# Shaping a minibinder for a TfoX N-terminal domain

How can a small helical protein cover a surface where methionines and aromatic rings lie among positively charged lysines and arginines? That is the problem posed by this site on a TfoX N-terminal domain-containing protein from Bacteroidota.

Target sequence: MTPAELYFTTLIELIPDAQPGKMFGALCMKMPNGKSGAMFWKDHLVVRLQGKEMEMALALSGARIFEPMEGRPMNGWVQVPFAHKNKWMAFAKQSAATAALLEKKPAKKKK

Starting 64-residue binder: NEYGLSEAEFERLLSELEDEFYEFGEAMDVEPEYVEDIMSMIPRRKKRELVALKRSYHPGFLNQ

Predicted complex (target, then binder):
């Protein structure tokens, strides 16, 4: 477990109603409605932000729109390097609060 | 093939992988079209590798 991953796990305990989960083996903050409040990806915090908060995140050195696959940006999600770990708590709290308000959707059916 | 998977075993595991992608899209609150685009970027041979390597850790193959 890297220092970044360990730090992310400590944040989960501090974010209201967040529980640890996994997506493709990557740690995430699972909200009660099944949405991800944040995700840990290759020593980055991945959070959903908008407006001023998104602009603030993108201004950080090394931060960029999340691309789980190179060349395919996931709009609305930003990846923030561990170098800016002092910003992670605030971004994760905002992202998790927003995620908790999203409408819960039916699970995808297997084909 | 090189991973010891019949075509039937591969198709079953591939369906489970596709379900994982759609679950990821739901959790991240993104459109299904984005998820389908991501899946289309992965060549079939790479998908075969991915499902073959995962079967011993998360035996969806064994739960069939």
């Amino acid at each position: 477990m890297t220092p970044a991953e360990l730090y992310f796990t400590t944040l989960i305990e501090l974010i209201p109603d967040a529980q640890p989960g996994k997506m493709f083996g990557a740690l995430c903050m699972k909200m009660p409605n099944g949405k991800s409040g944040a995700m840990f990806w290759k020593d980055h915090l991945v959070v959903r932000l908008q407006g001023k908060e998104m602009e603030m995140a993108l201004a950080l050195s090394g931060a960029r729109i999340f691309e789980p696959m190179e060349g395919r940006p996931m709009n609305g999600w930003v990846q923030v390097p561990f170098a800016h770990k002092n910003k992670w708590m605030a971004f994760a709290k905002q992202s998790a609060a927003t995620a908790a308000l999203l409408e819960k959707k039916p699970a995808k059916k297997k084909k | 093939n090189e991973y010891g998977l019949s075509e039937a075993e591969f198709e079953r595991l591939l369906s489970e992988l596709e379900d994982e992608f759609y679950e990821f899209g739901e959790a991240m609150d993104v459109e299904p079209e984005y998820v389908e685009d991501i899946m289309s970027m992965i060549p079939r041979r790479k998908k075969r590798e991915l499902v073959a390597l995962k079967r011993s850790y998360h035996p969806g193959f064994l739960n069939q």

Binding was never measured; all structures and outcomes here are computed predictions. Each mutant is compared with the parent, the best design so far, and every substitution is in the binder.

## Helix 1, helix 2 and their loops

Do A27S, E31D and I38F give this binder better affinity than the parent has?

Prediction: No, poorer affinity. Ser27 in helix 1 adds hydrogen bonds to target Lys30 and Ser36, while position 31 still lacks a lasting contact. In helix 2, Phe38 trades target Arg72 for Pro68, and binder Tyr34 and Asp37 lose packing, which may outweigh the new bonds.

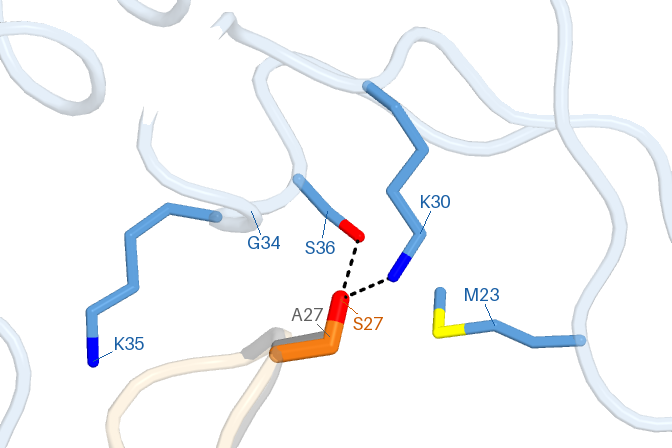
A27S near target Lys30 and Ser36, with the old side chain gray, the new one orange and target residues blue. The close-ups each come from a single predicted structure, whose polar contacts are dashed; a bond that most other predictions lack is treated as absent in the text.

Do D19T, M28L and D29W improve recognition of the target?

Prediction: No, recognition worsens sharply. The mutant cannot be placed reliably. Binder Asp19 is peripheral in the parent, but Met28 nestles among target Met23, Phe66, Met74 and Trp77, and Asp29 forms salt bridges with target Lys35 and Arg48. Disturbing either anchor could be responsible.

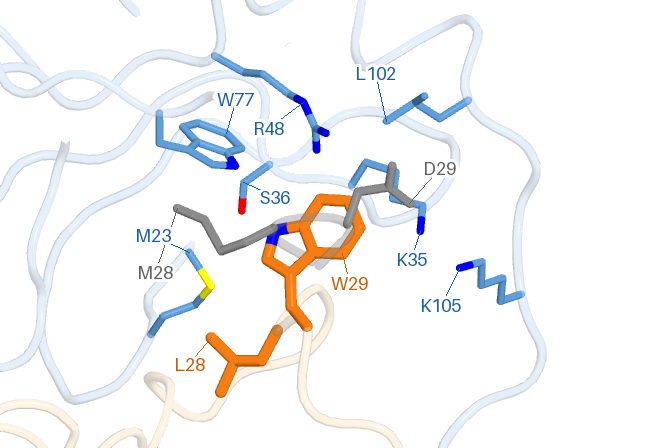
D29W and M28L laid onto the parent's pose, near target Lys35, Arg48 and Trp77.

How would you describe the impact of Y22H and M28Q on binding?

Prediction: Strongly negative, most likely. No dependable complex emerges. Polar glutamine probably suits the greasy pocket around binder Met28 poorly, although replacing Tyr22, which rests on target Lys108, may contribute.

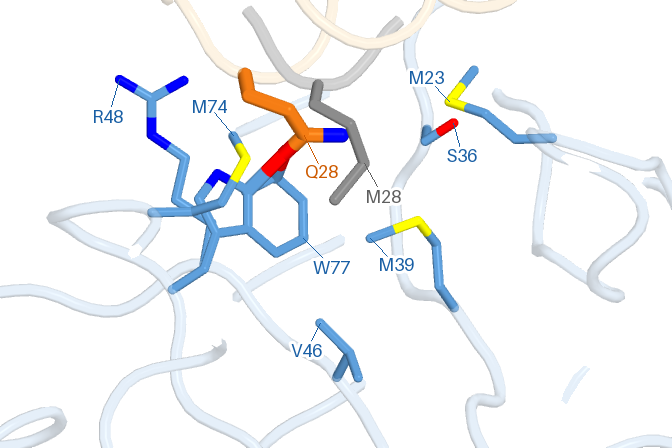
M28Q among target Met23, Met74 and Trp77.

If the binder carried S15D, F21L and Y22E, would binding get stronger?

Prediction: No, it would weaken. Along helix 1, position 15 stays uninvolved, Leu21 still meets target Phe24, and Glu22 only grazes target Lys108. Reduced aromatic packing is one possible cause.

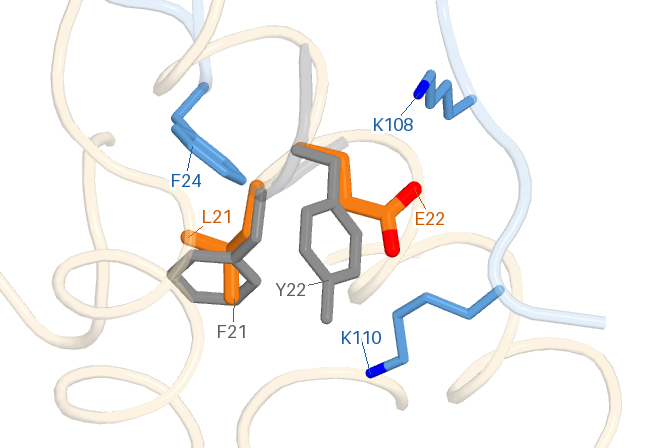
Y22E and F21L near target Phe24 and Lys108.

How would you characterise the impact of E18Y and M41Q on the bound state?

Prediction: It is essentially unaltered. Position 18 loses only a glancing touch on target Lys111. In the loop after helix 2, Gln41 preserves packing against target Met69 and Arg72, adding a hydrogen bond to the latter without evident net benefit.

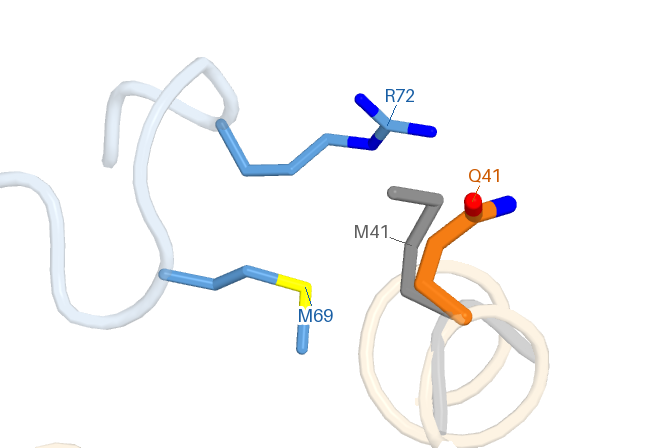
M41Q beside target Met69 and Arg72.

Do Y22E and M41W give better affinity than the parent has?

Prediction: No, poorer affinity. Glu22 leaves target Lys108, while Trp41 keeps methionine's partners. Y22E has now appeared in two poorer mutants, but never alone, so its role is uncertain.

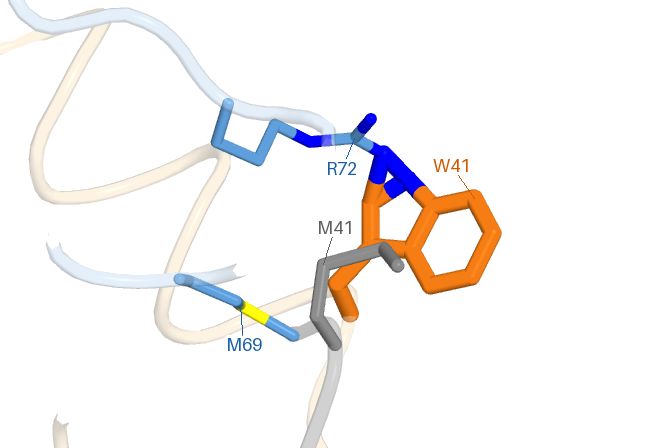
M41W beside target Met69 and Arg72.

## Helix 3 and the end of helix 1

Do A27S, I42G and Y57F improve recognition of the target?

Prediction: Yes, recognition improves, and this mutant becomes the parent. The binder shifts, and Phe57 in helix 3 settles against target Phe24, Ala26, Met39 and Trp41, whereas tyrosine had no stable partner. Ser27 again bonds to target Lys30 and Ser36, while Gly42 gives up target Met69. Covering the nonpolar patch plausibly helps, though no substitution is isolated.

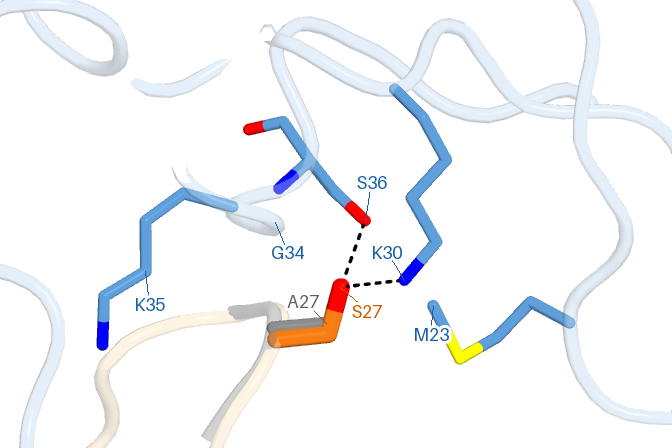
A27S near target Met23, Lys30 and Ser36.

What impact do F24M, S27E and M28Y have on binding?

Prediction: Negative, most likely. Binder Met24 loses the ring's contacts with target Met39 and Met74. Glu27 exchanges serine's side-chain hydrogen bonds for a salt bridge to target Lys30, and Tyr28 loses target Phe66 while gaining other neighbours. Helix 1 probably fits less snugly.

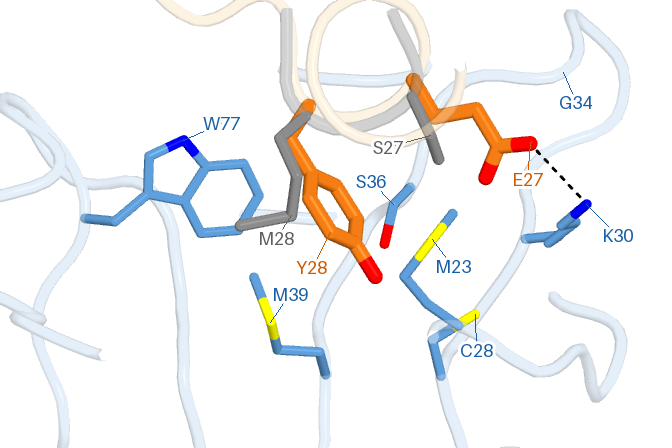
M28Y and S27E near target Lys30, Ser36 and Trp77.

With S27L, I38Q and S56L, would binding get stronger?

Prediction: No, it would weaken greatly. Leucines cannot supply the serines' side-chain hydrogen bonds, from position 27 to target Lys30 and Ser36 and from position 56 to target Trp41. Gln38 also loses target Met69 and only brushes Arg72. These losses may add up.

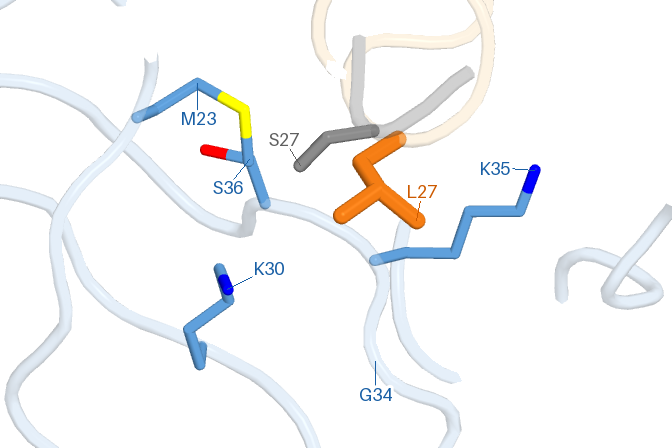
S27L near target Met23, Lys30 and Ser36.

How do Y22W, E49W and L53Y affect the bound state?

Prediction: It is about as stable as before. In helix 3, Trp49 gains target Met69 and Arg72, and Tyr53 retains leucine's contacts with target Phe24, Pro68 and Met69. Trp22 leaves target Lys109 and some packing elsewhere disappears, so gains and losses may cancel.

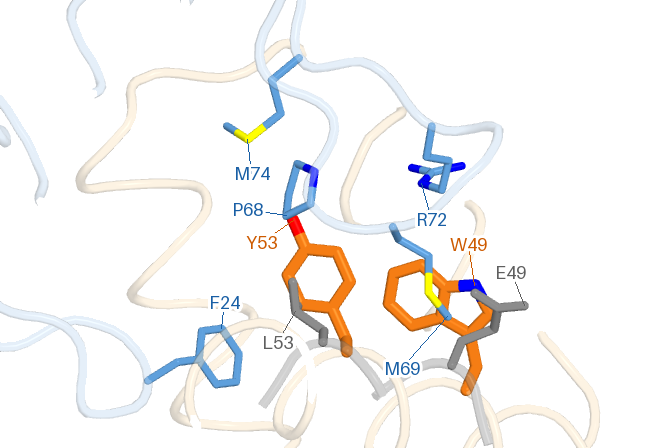
L53Y and E49W near target Phe24, Met69 and Arg72.

Do Y22T and M28W give better affinity than the parent has?

Prediction: No, poorer affinity. Thr22 loses target Lys109. Trp28 reaches target Ser36 and Ala38 but forfeits Phe66, Met74 and the backbone hydrogen bond to Trp77. A rigid ring may fit here less well than flexible methionine.

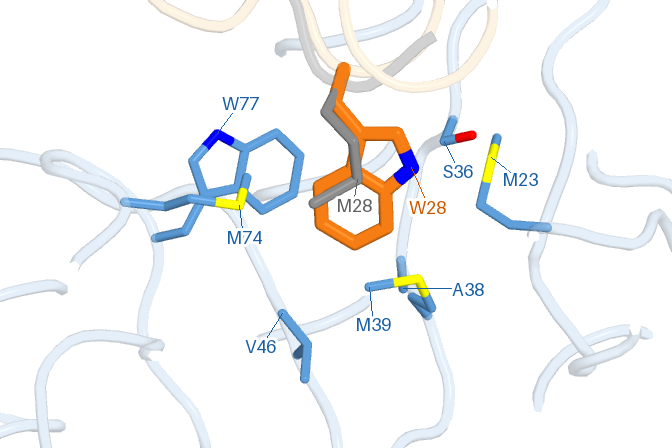
M28W among target Ser36, Met74 and Trp77.

Do D29N, E49M and L53G improve recognition of the target?

Prediction: No, recognition worsens sharply. The binder's placement becomes uncertain. Asn29 lacks the charge that pairs with target Lys35, Arg48 and Lys105, while Gly53 removes a packing side chain and may loosen helix 3. Binder Glu49 has no lasting contact to lose.

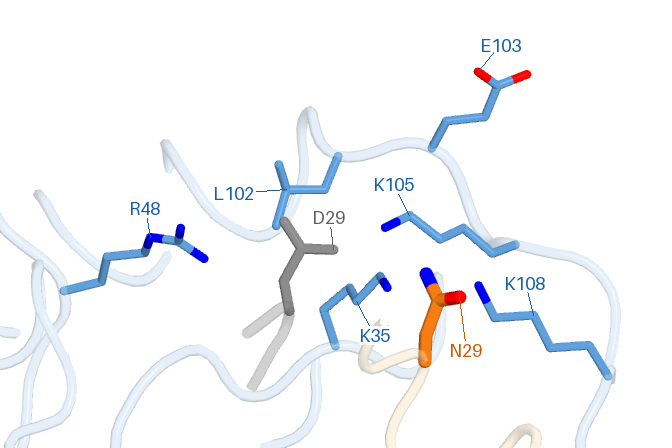
D29N laid onto the parent's pose, near target Lys35, Arg48 and Lys105.

## Contacts with the target's loops

How would you describe the impact of E20R and E23K on binding?

Prediction: Negligible, most likely. Arg20 lies against target Phe24 as glutamate does, and binder position 23 remains free. Neither glutamate forms a salt bridge with the target, perhaps explaining why charge reversal is tolerated.

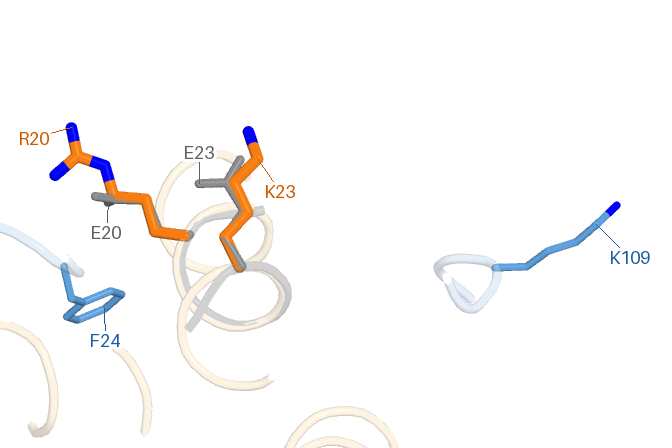
E20R and E23K with target Phe24 and Lys109.

If the binder carried I38F and H58M, would binding get stronger?

Prediction: Yes, it would, and both substitutions are kept. Phe38 retains target Met69 and Arg72, and Met58 replaces histidine against target Gly25. Binder Phe57 gains target Met23, while binder Asp37 loses its salt bridge to Arg72. These contacts leave the gain unexplained. I38F appeared earlier in a poorer mutant, so context may matter.

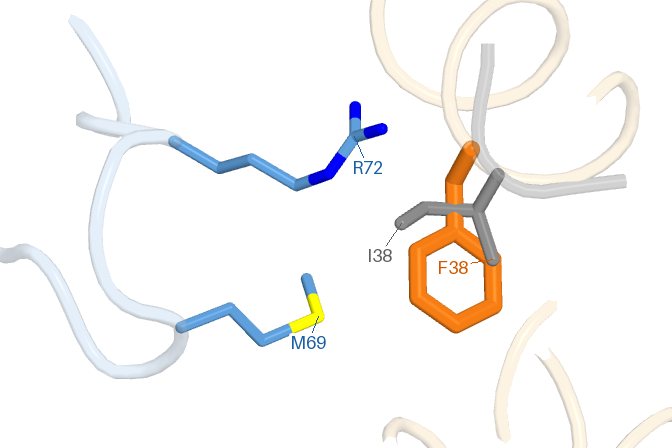
I38F beside target Met69 and Arg72.

How would you characterise the impact of E26D and V30F on the bound state?

Prediction: It is destabilised. Asp26 keeps target Lys35 and Phe30 keeps target Met74, but the residues between them lose backbone hydrogen bonds to target Trp77 and Arg48, suggesting local distortion. Binder Arg45 also approaches the like-charged target Arg72.

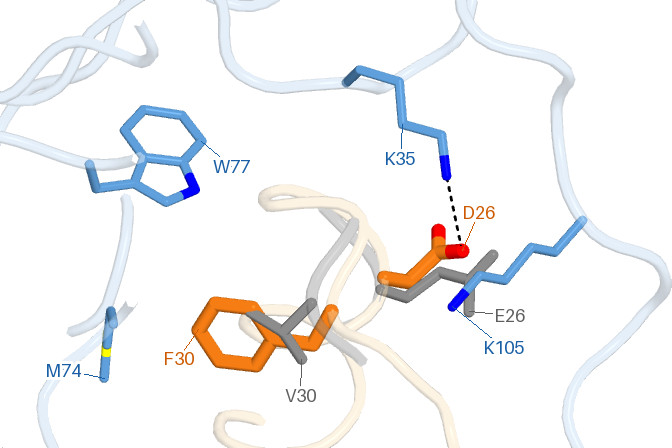
E26D and V30F near target Lys35, Met74 and Trp77.

Do A8K, K47F and F57M give better affinity than the parent has?

Prediction: Yes, better affinity, and all three are carried forward. Positions 8 and 47 have no steady partner before or after. Met57 holds target Phe24, Ala26, Met39 and Trp41 but loses Met23, while binder Phe24 trades target Met39 for Pro68. Methionine may mould better to the patch, though the contacts do not establish this.

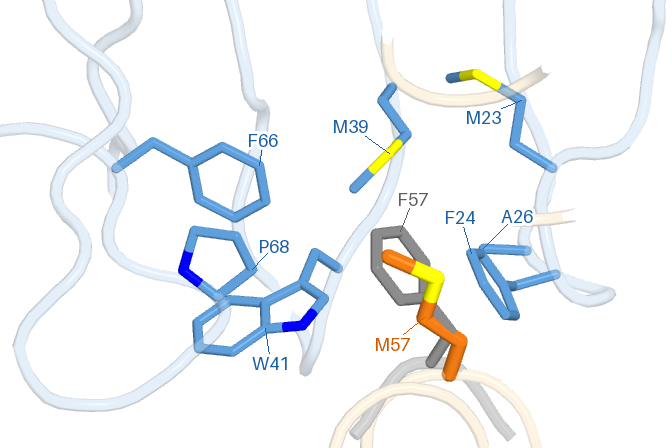
F57M among target Phe24, Ala26, Met39 and Trp41.

Do E20V, L50P and L53F improve recognition of the target?

Prediction: No, recognition worsens greatly. No trustworthy bound arrangement is found. In the parent, all three positions meet target Phe24, Leu50 only lightly. Proline probably disrupts helix 3, although the other substitutions may share the cost.

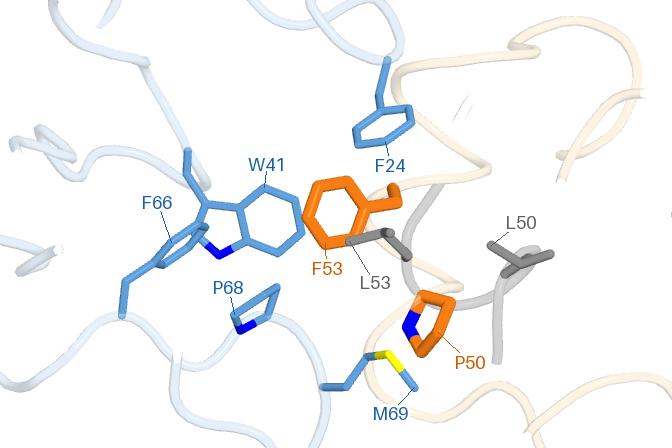
L53F and L50P near target Phe24, Pro68 and Met69.

## The whole interface

The best design carries A8K, A27S, I38F, I42G, K47F, Y57M and H58M relative to the start. It is predicted to bind far better, with a confidently modelled interface.

Final sequence: NEYGLSEKEFERLLSELEDEFYEFGESMDVEPEYVEDFMSMGPRRKFRELVALKRSMMPGFLNQ

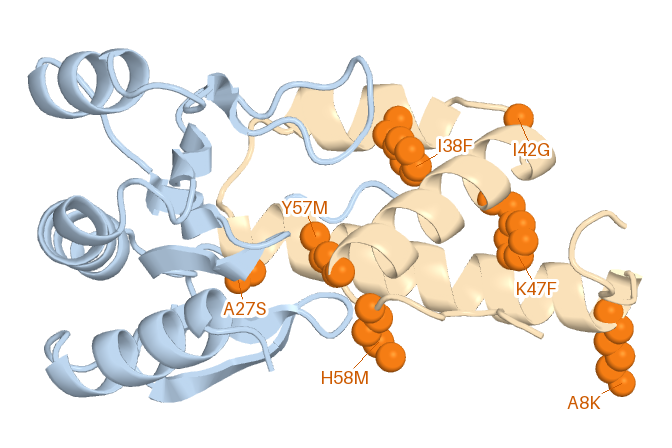
The final complex, with the target pale blue, the binder pale orange and side chains that differ from the start as orange spheres.

The predictions favor an anchor around the end of helix 1: a small hydrogen-bonding serine at 27 for target Lys30 and Ser36, a flexible methionine at 28 for the pocket beside target Trp77, and an aspartate at 29 for target Lys35 and Arg48.

Around it, they favor nonpolar coverage. Binder Phe21, Phe24 and Leu53 gather on target Phe24, while binder Tyr34 and Phe38 cover target Met69 and Arg72. Binder Met57 fills the patch by target Met39 and Trp41, with neighbouring Ser56 hydrogen-bonding to that tryptophan.

Since every mutant combines substitutions, the cautions are inferences: avoid replacing Met28, removing the charge at 29, putting bulky residues at 27 or 30, or placing proline or glycine within helix 3.